Mutations in a minibinder against a glutamine amidotransferase type-2 domain-containing protein

The target was a glutamine amidotransferase type-2 domain-containing protein from Gammaproteobacteria.

Target sequence: MCVIVHKPRDARIPADLLEASLRLNADGWGLMGFDADGELVVERHAETDADAIRAALEAHPEGELVLHLRQRTRGSNEKVNAHPFKIADGLYLMHNGTLPLGGRVPGRSDTWHLVNDLLRPLHGRYPGLLADEVFLQLLELGLKPENKVVLLDAKNSGLAILNRAHGAEFEGLWLSNTRWIDRSRLPLADPPQPQQRSYPADRLNFG

Starting binder sequence: RRRSAAVVRLKDGYSVEIYAPDDDDLEKFRRNLRFLRRSFSDDDLLRILRDFAIIAAGAGIELRVRR

Backbone model:
């Protein structure tokens, strides 16, 4: 398991949220997004370094960023399983959850198999598919609610968050879960309630 | 386990049977597939669906292709 934090341009990741998240997710980290000028930001790190994470966030205070903090459940070659995963030039993925994938290549995560066995070949054959809203809704339907996927597409300067409704909103941020954040260290109210972005299943667009 | 089914007919005589654990997921899948069909040839769509089916099985969605 892990935690993903989406930071819009006009929000900040508070230090206490970062510290509480790192308490339970200290097996690597990654960052992706767009800086203040819209230029791509991508970092992948096998080892967690709280000072490096703070410095990376402070380097882009007005950026739209997605932070992935990894909790290792299994692995060899820690960097090969680090997020974000590259699908193609300018196309990246972060994932929180467990998929029914893996076992084909030892030491590679379920996310590695999603990217290398499915999404890279699909993109190579159908370059517009992972930007297609209808296909992304089909992909979202194929994921269980516990699986959150963030897709970055630098060509369109965009981020898509699959299963966003099953995460949490906090102080202008989106969190992929609150289960892996040390609530004993963070003075949070009860976790997530912004039901406004959730809509009944019969009201999902496309649909 | 799979209670509900739907069929989407493709352009060239193929059809896709969709099985899902509940009617809401089934209808969403059916609608999106019919919409996606407008963008791809049947051969391309069937290739996409073959790769996608691995992910969808985790959500209890099964696809069967008929001619």
């Amino acid at each position: 398991m892990c935690v993903i934090v989406h930071k819009p341009r006009d929000a900040r990741i508070p230090a206490d949220l970062l510290e509480a998240s790192l308490r339970l997710n200290a097996d690597g980290w990654g960052l992706m997004g767009f800086d203040a000028d819209g230029e791509l930001v991508v970092e992948r790190h096998a080892e967690t370094d709280a000072d490096a994470i703070r410095a990376a966030l402070e380097a882009h205070p007005e950026g739209e960023l997605v932070l992935h903090l990894r909790q290792r459940t299994r692995g060899s070659n820690e960097k090969v399983n680090a997020h974000p995963f590259k699908i193609a030039d300018g196309l990246y993925l972060m994932h929180n959850g467990t998929l029914p994938l893996g076992g084909r290549v030892p030491g590679r995560s379920d996310t590695w198999h999603l990217v290398n066995d499915l999404l890279r070949p699909l993109h190579g054959r159908y370059p517009g598919l992972l930007a297609d809203e209808v296909f992304l809704q089909l992909l979202e339907l194929g994921l269980k609610p516990e699986n959150k996927v963030v897709l970055l597409d630098a060509k369109n300067s965009g981020l898509a968050i699959l299963n966003r409704a099953h995460g949490a909103e906090f102080e202008g941020l989106w969190l992929s879960n609150t289960r892996w954040i040390d609530r004993s260290r963070l003075p949070l109210a009860d976790p997530p309630q912004p039901q406004q972005r959730s809509y009944p299943a019969d009201r999902l667009n496309f649909g | 386990r799979r209670r509900s089914a739907a069929v989407v007919r493709l352009k060239d005589g193929y059809s896709v049977e969709i099985y899902a654990p509940d009617d809401d997921d089934l209808e969403k899948f059916r609608r999106n597939l019919r919409f996606l069909r407008r963008s791809f040839s049947d051969d391309d769509l069937l290739r996409i669906l073959r790769d996608f089916a691995i992910i969808a099985a985790g959500a209890g969605i099964e696809l069967r292709v008929r001619r």

All structures and binding outcomes described here were predicted by computation, and none was measured.

The first design put aspartate in place of the binder's Phe40, a loop residue that lay against Tyr126 and Leu129 of the target. The predicted result was poorer binding. The variant could not be placed reliably on the target, probably because a short, charged side chain was a poor substitute for a ring on this hydrophobic patch.

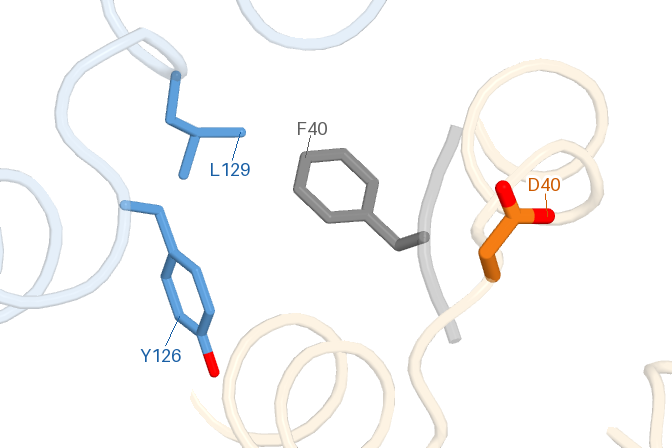
Aspartate (orange) in place of Phe40 (gray), overlaid on the earlier pose, with target Tyr126 and Leu129 (blue). Dashes in these pictures mark polar contacts in a single prediction; the discussion ignores those that don't recur across predictions.

The second design had leucine in place of Lys28, which rested on the target's Leu141 from the binder's first helix. The modelled hold on the target became looser. No dependable pose emerged, though lysine may have suited a partly exposed site by combining a nonpolar stem with a charged tip.

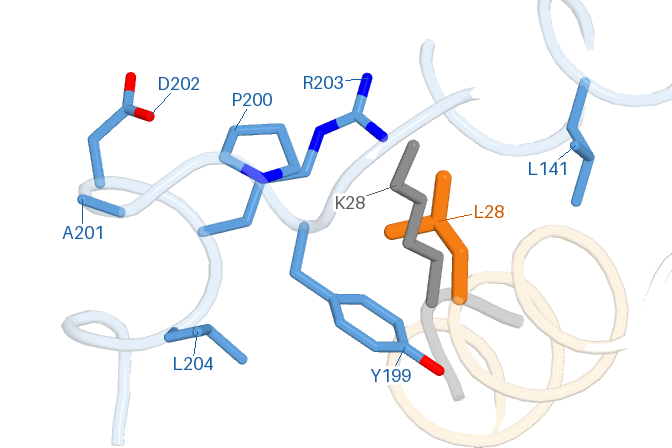
Leucine in place of Lys28, with target Leu141 and Tyr199 through Leu204.

Valine was then tried in place of Ile55, a second-helix residue touching the target's Leu114 and Leu143. Against the running best, still the starting sequence, it was predicted to bind worse. Its position on the target was uncertain. One carbon shorter, valine plausibly reached less far among these leucines.

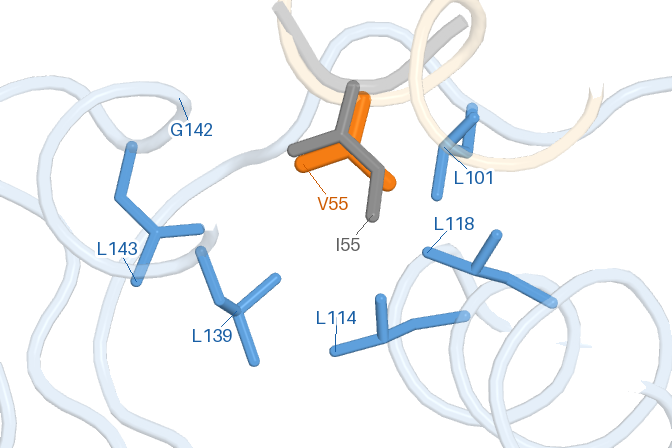
Valine in place of Ile55, with target residues including Leu114, Leu118 and Leu143.

With phenylalanine in place of Asn32, which met the target's Val134 and Leu138 from the first helix, the design was expected to be a looser binder than the running best. No binding geometry could be assigned with confidence. Although these neighbours were hydrophobic, the ring may have been too bulky for the space.

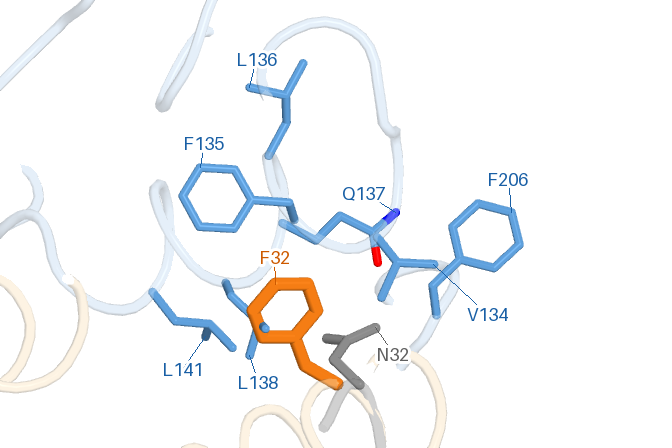
Phenylalanine in place of Asn32, overlaid on the earlier pose, with target residues including Val134, Gln137 and Leu138.

Glycine in place of Asp25, a first-helix residue that only grazed the target's Leu141, left predicted binding about the same. Glycine made no persistent contact, suggesting that the original one had mattered little. The starting sequence remained the running best.

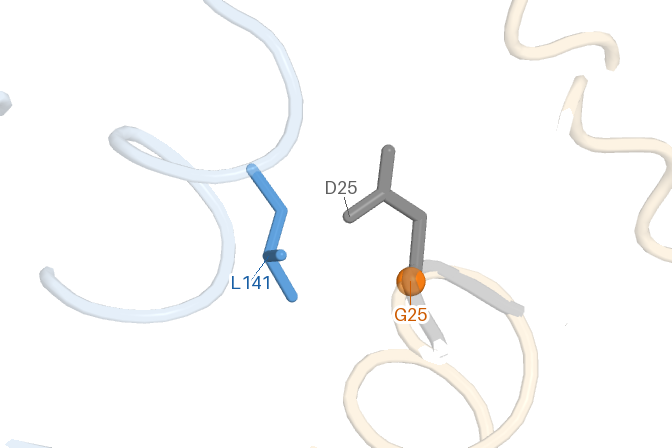
Glycine in place of Asp25 near target Leu141, with the old binder overlaid on the new pose.

The next design put phenylalanine in place of the binder's Gly58, which lightly brushed the target's Pro100 and Lys144. The computed hold was far looser, and no reliable pose was found. The absence of a side chain here had probably allowed a close approach that the ring obstructed.

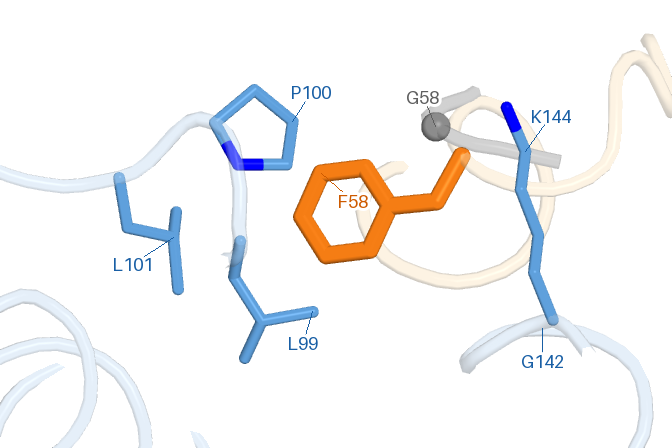
Phenylalanine in place of Gly58, with target residues including Pro100, Gly142 and Lys144.

Tyrosine was introduced in place of Phe40, the loop residue lying on the target's Tyr126 and Leu129. This design was predicted to bind better than the running best, and Tyr40 was carried forward. The pose shifted but the ring kept the same partners, so the contacts alone did not explain the gain. Tyrosine may have preserved the packing that aspartate could not supply while adding a polar edge suited to solvent.

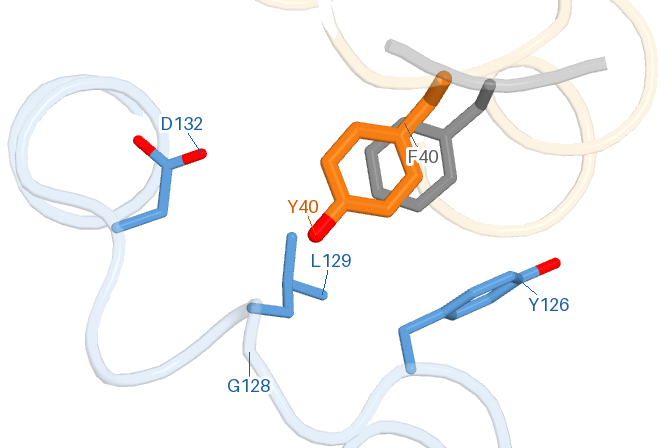
Tyrosine in place of Phe40, with target Tyr126, Gly128, Leu129 and Asp132.

In the second helix, glutamate was put in place of Asp44, which leaned on the target's Tyr126 and hydrogen-bonded to it. The model gave a looser binder than the running best. Glu44 still touched Tyr126, with a backbone hydrogen bond, but the pose moved. Binder Ala59 gained target Lys144, while binder Asp25 lost target Leu141 and binder Asn32 lost its hydrogen bond to target Gln137. The extra methylene may thus have disturbed the seating of the first helix.

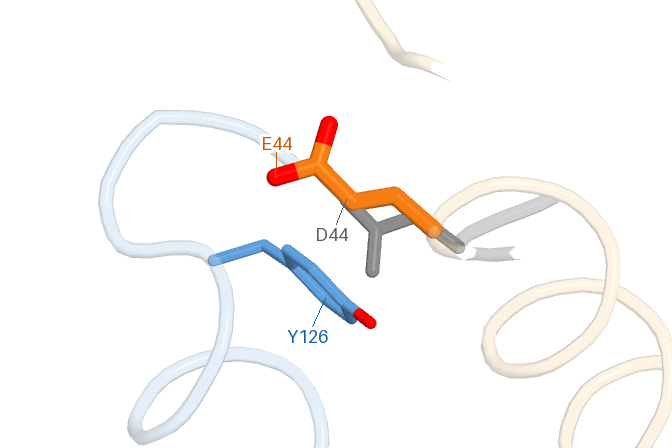
Glutamate in place of Asp44, with target Tyr126.

Glutamate in place of Ile54 altered a second-helix residue in marginal contact with the target's Pro100, Leu101 and Leu118. Predicted binding was essentially unaffected, and the mutation was not kept. In a shifted pose Glu54 lay on Leu101, binder Asn32 packed against target Gln137, and binder Ile55 traded target Leu114 and Leu118 for Leu101. Gains and losses apparently cancelled.

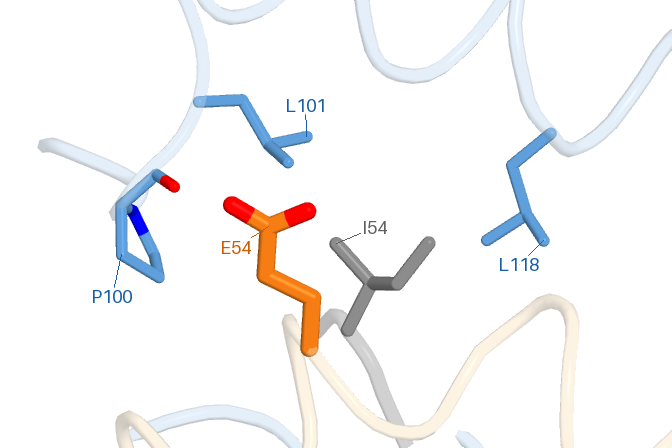
Glutamate in place of Ile54, with target Pro100, Leu101 and Leu118.

Another design had asparagine in place of Asp24, a first-helix residue that skimmed the target's Arg197, Ser198 and Tyr199. The modelled hold was neither appreciably tighter nor looser, so Asp24 stayed. Asn24 only brushed Tyr199, implying that the charge had contributed little.

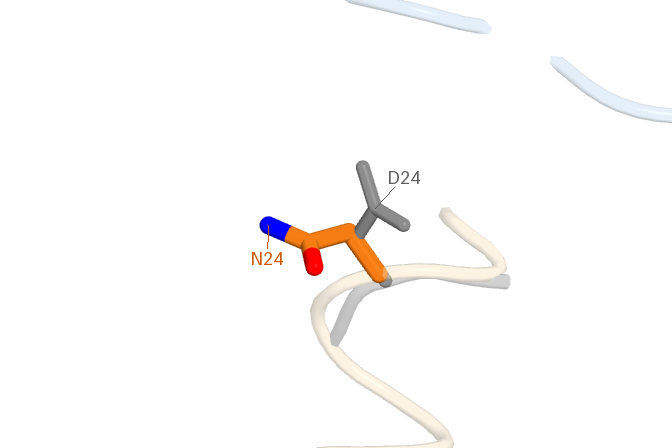
Asparagine in place of Asp24, with the old binder overlaid on the new pose and no target residue near enough to draw.

Glutamate was next tried in place of Asp51, which contacted the target's Leu118 and Leu122 from the second helix. It was predicted to bind about as well as the running best and was not adopted. Glu51 retained only Leu122, a loss perhaps offset as binder Ile55 reached target Leu101 and binder Ala59 reached target Lys144.

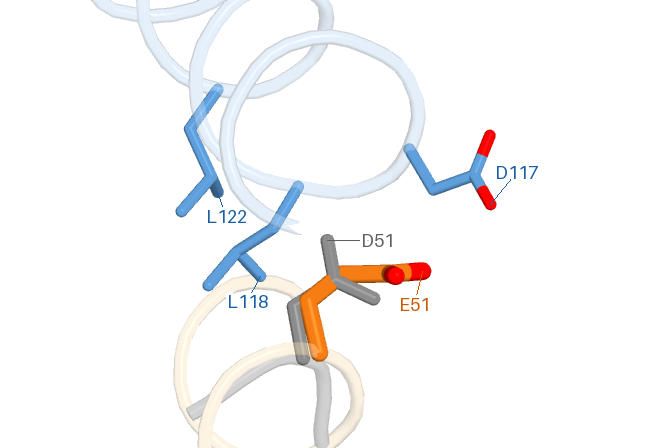
Glutamate in place of Asp51, with target Asp117, Leu118 and Leu122.

With leucine in place of Ile55, which now sat against the target's Leu114 and Leu118, the design was computed to be a far tighter binder and became the running best. The pose shifted, with Leu55 meeting the target's Leu118, Gly142 and Leu143, and binder Asn32 packing against target Gln137. Leucine branches farther from the backbone than isoleucine or valine and favors helices more, and either property could have improved the fit in this hydrophobic site.

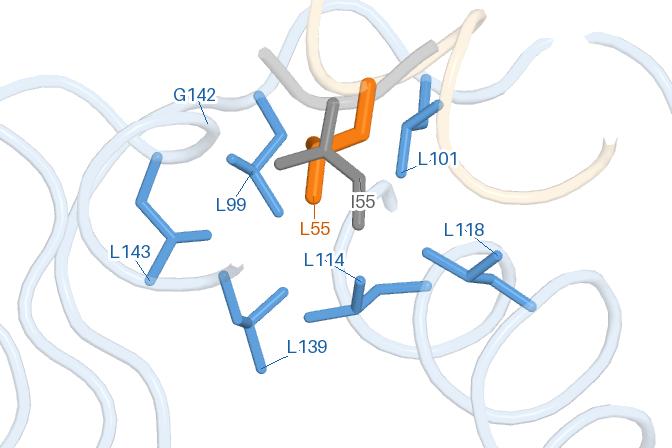
Leucine in place of Ile55, with target residues including Leu114, Leu118, Gly142 and Leu143.

One helical turn away, leucine was put in place of Phe52, which covered the target's Leu138, Leu139 and Gly142. The prediction was improved binding, and Leu52 joined Tyr40 and Leu55 in the running best. It kept Leu138 and Leu139 but released Gly142. Binder Leu55 moved from target Gly142 and Leu143 to Leu101 and Leu114, and binder Ala59 picked up Leu143. The smaller side chain may have let its neighbours settle more snugly.

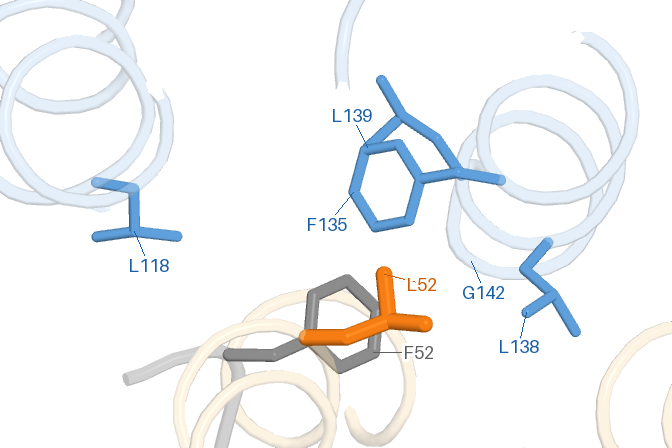
Leucine in place of Phe52, with target residues including Leu138, Leu139 and Gly142.

Leucine in place of Ile61 changed a binder loop residue that rested on the target's Leu141. The predicted hold became far looser. Leu61 still touched Leu141 in a shifted pose, so the contacts did not account for the drop, although the shape of the side chain may have mattered.

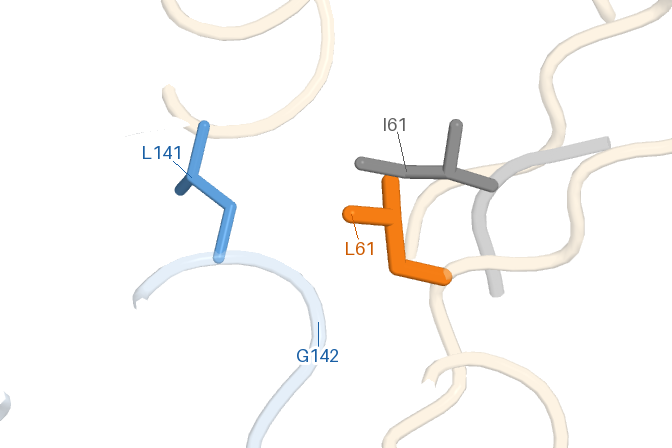
Leucine in place of Ile61, with target Leu141 and Gly142.

Arginine was tried in place of Phe35, a first-helix residue lying on the target's Val134. This design was expected to bind about as well as the running best and was not retained. Arg35 also lay on Val134, its aliphatic stem presumably standing in for the ring.

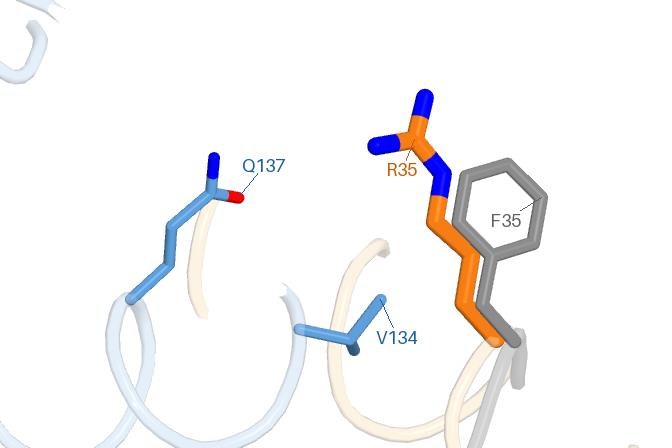
Arginine in place of Phe35, with target Val134 and Gln137.

With tyrosine in place of Ile54, then in faint contact with the target's Pro100 and Leu101, the modelled binder was about as tight as the running best, which stood. Tyr54 lay on Leu101 and hydrogen-bonded to the Pro100 backbone. However, binder Leu55 exchanged target Leu101, Leu114 and Leu118 for Pro100 and Leu143, which may have cancelled any benefit.

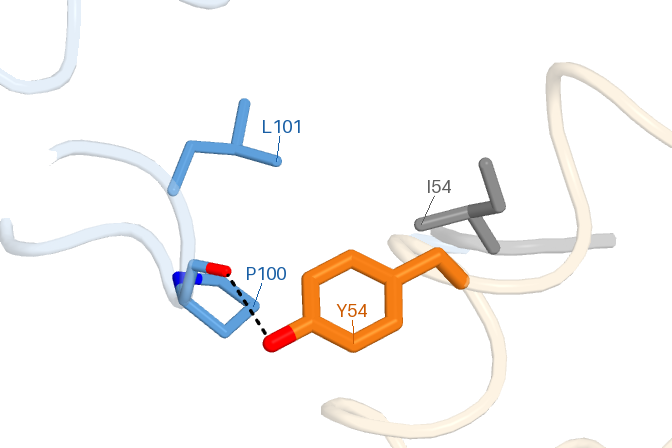
Tyrosine in place of Ile54, with target Pro100 and Leu101.

Valine was then put in place of Ile61, the loop partner of the target's Leu141. The computed result was much poorer binding. Val61 scarcely reached Leu141, and binder Asp25 lost its contact with that residue. Together with the leucine variant, this suggested that the site needed both the length and the branching of isoleucine.

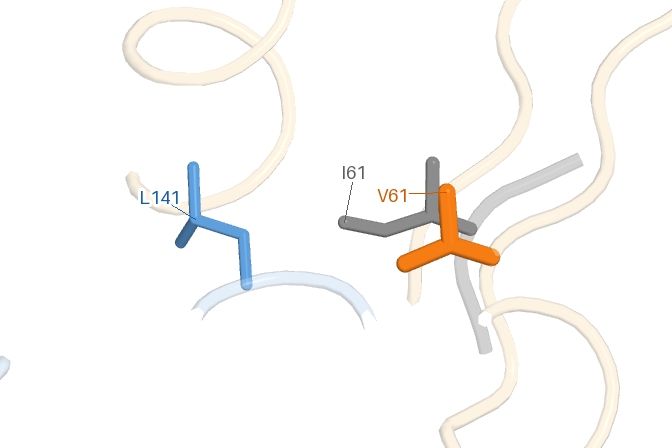
Valine in place of Ile61, with target Leu141.

Isoleucine in place of Leu36 altered a first-helix contact with the target's Val134 and Phe135. The predicted hold hardly changed, and Leu36 stayed. Ile36 kept Phe135 and swapped Val134 for Leu138, apparently an even trade within one hydrophobic surface.

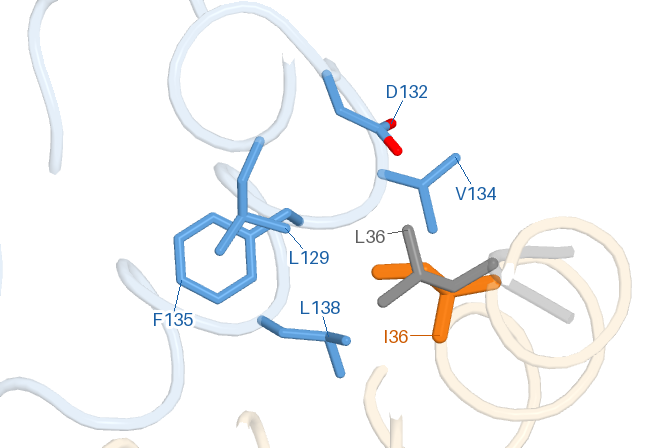
Isoleucine in place of Leu36, with target residues including Val134, Phe135 and Leu138.

The best design overall carried tyrosine in place of Phe40 and leucine in place of both Phe52 and Ile55. It was predicted to bind far better than the starting sequence, with a confidently modelled interface.

Final binder sequence: RRRSAAVVRLKDGYSVEIYAPDDDDLEKFRRNLRFLRRSYSDDDLLRILRDLAILAAGAGIELRVRR

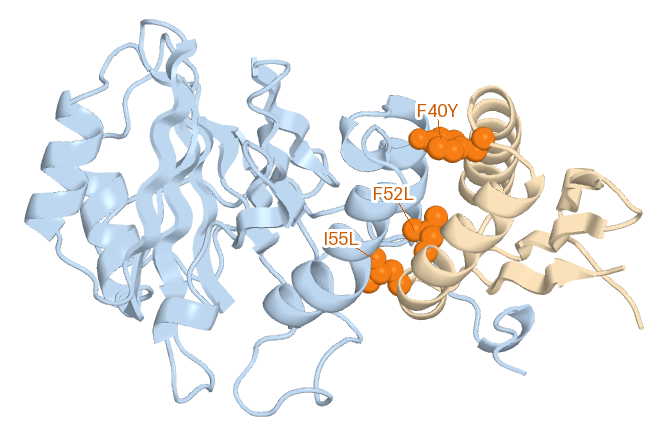
The final complex, with the target in pale blue, the binder in pale orange and the mutated side chains as orange spheres.

Taken together, the predictions favored a binder that met this leucine-rich surface with closely fitted hydrophobic side chains. In the second helix they preferred leucine at position 52, against target Leu138 and Leu139, and at 55, against target Leu101, Leu114 and Leu118. In the loops they favored an aromatic ring at 40, preferably tyrosine, on target Tyr126 and Leu129, and isoleucine at 61 on target Leu141. Binder Phe29, Ile48 and Ala59 added nonpolar contacts but were never varied. Short polar side chains were favored at 32 and 44, where asparagine and aspartate hydrogen-bonded to target Gln137 and Tyr126, respectively.

Binder positions 24, 25, 35, 36, 51 and 54 tolerated the mutations tried, without clear gain. The predictions argued against phenylalanine at 32 or 58, aspartate at 40, glutamate at 44, leucine at 28, valine at 55, and either leucine or valine at 61. Side-chain size and shape therefore appeared to count for more than added hydrophobicity alone.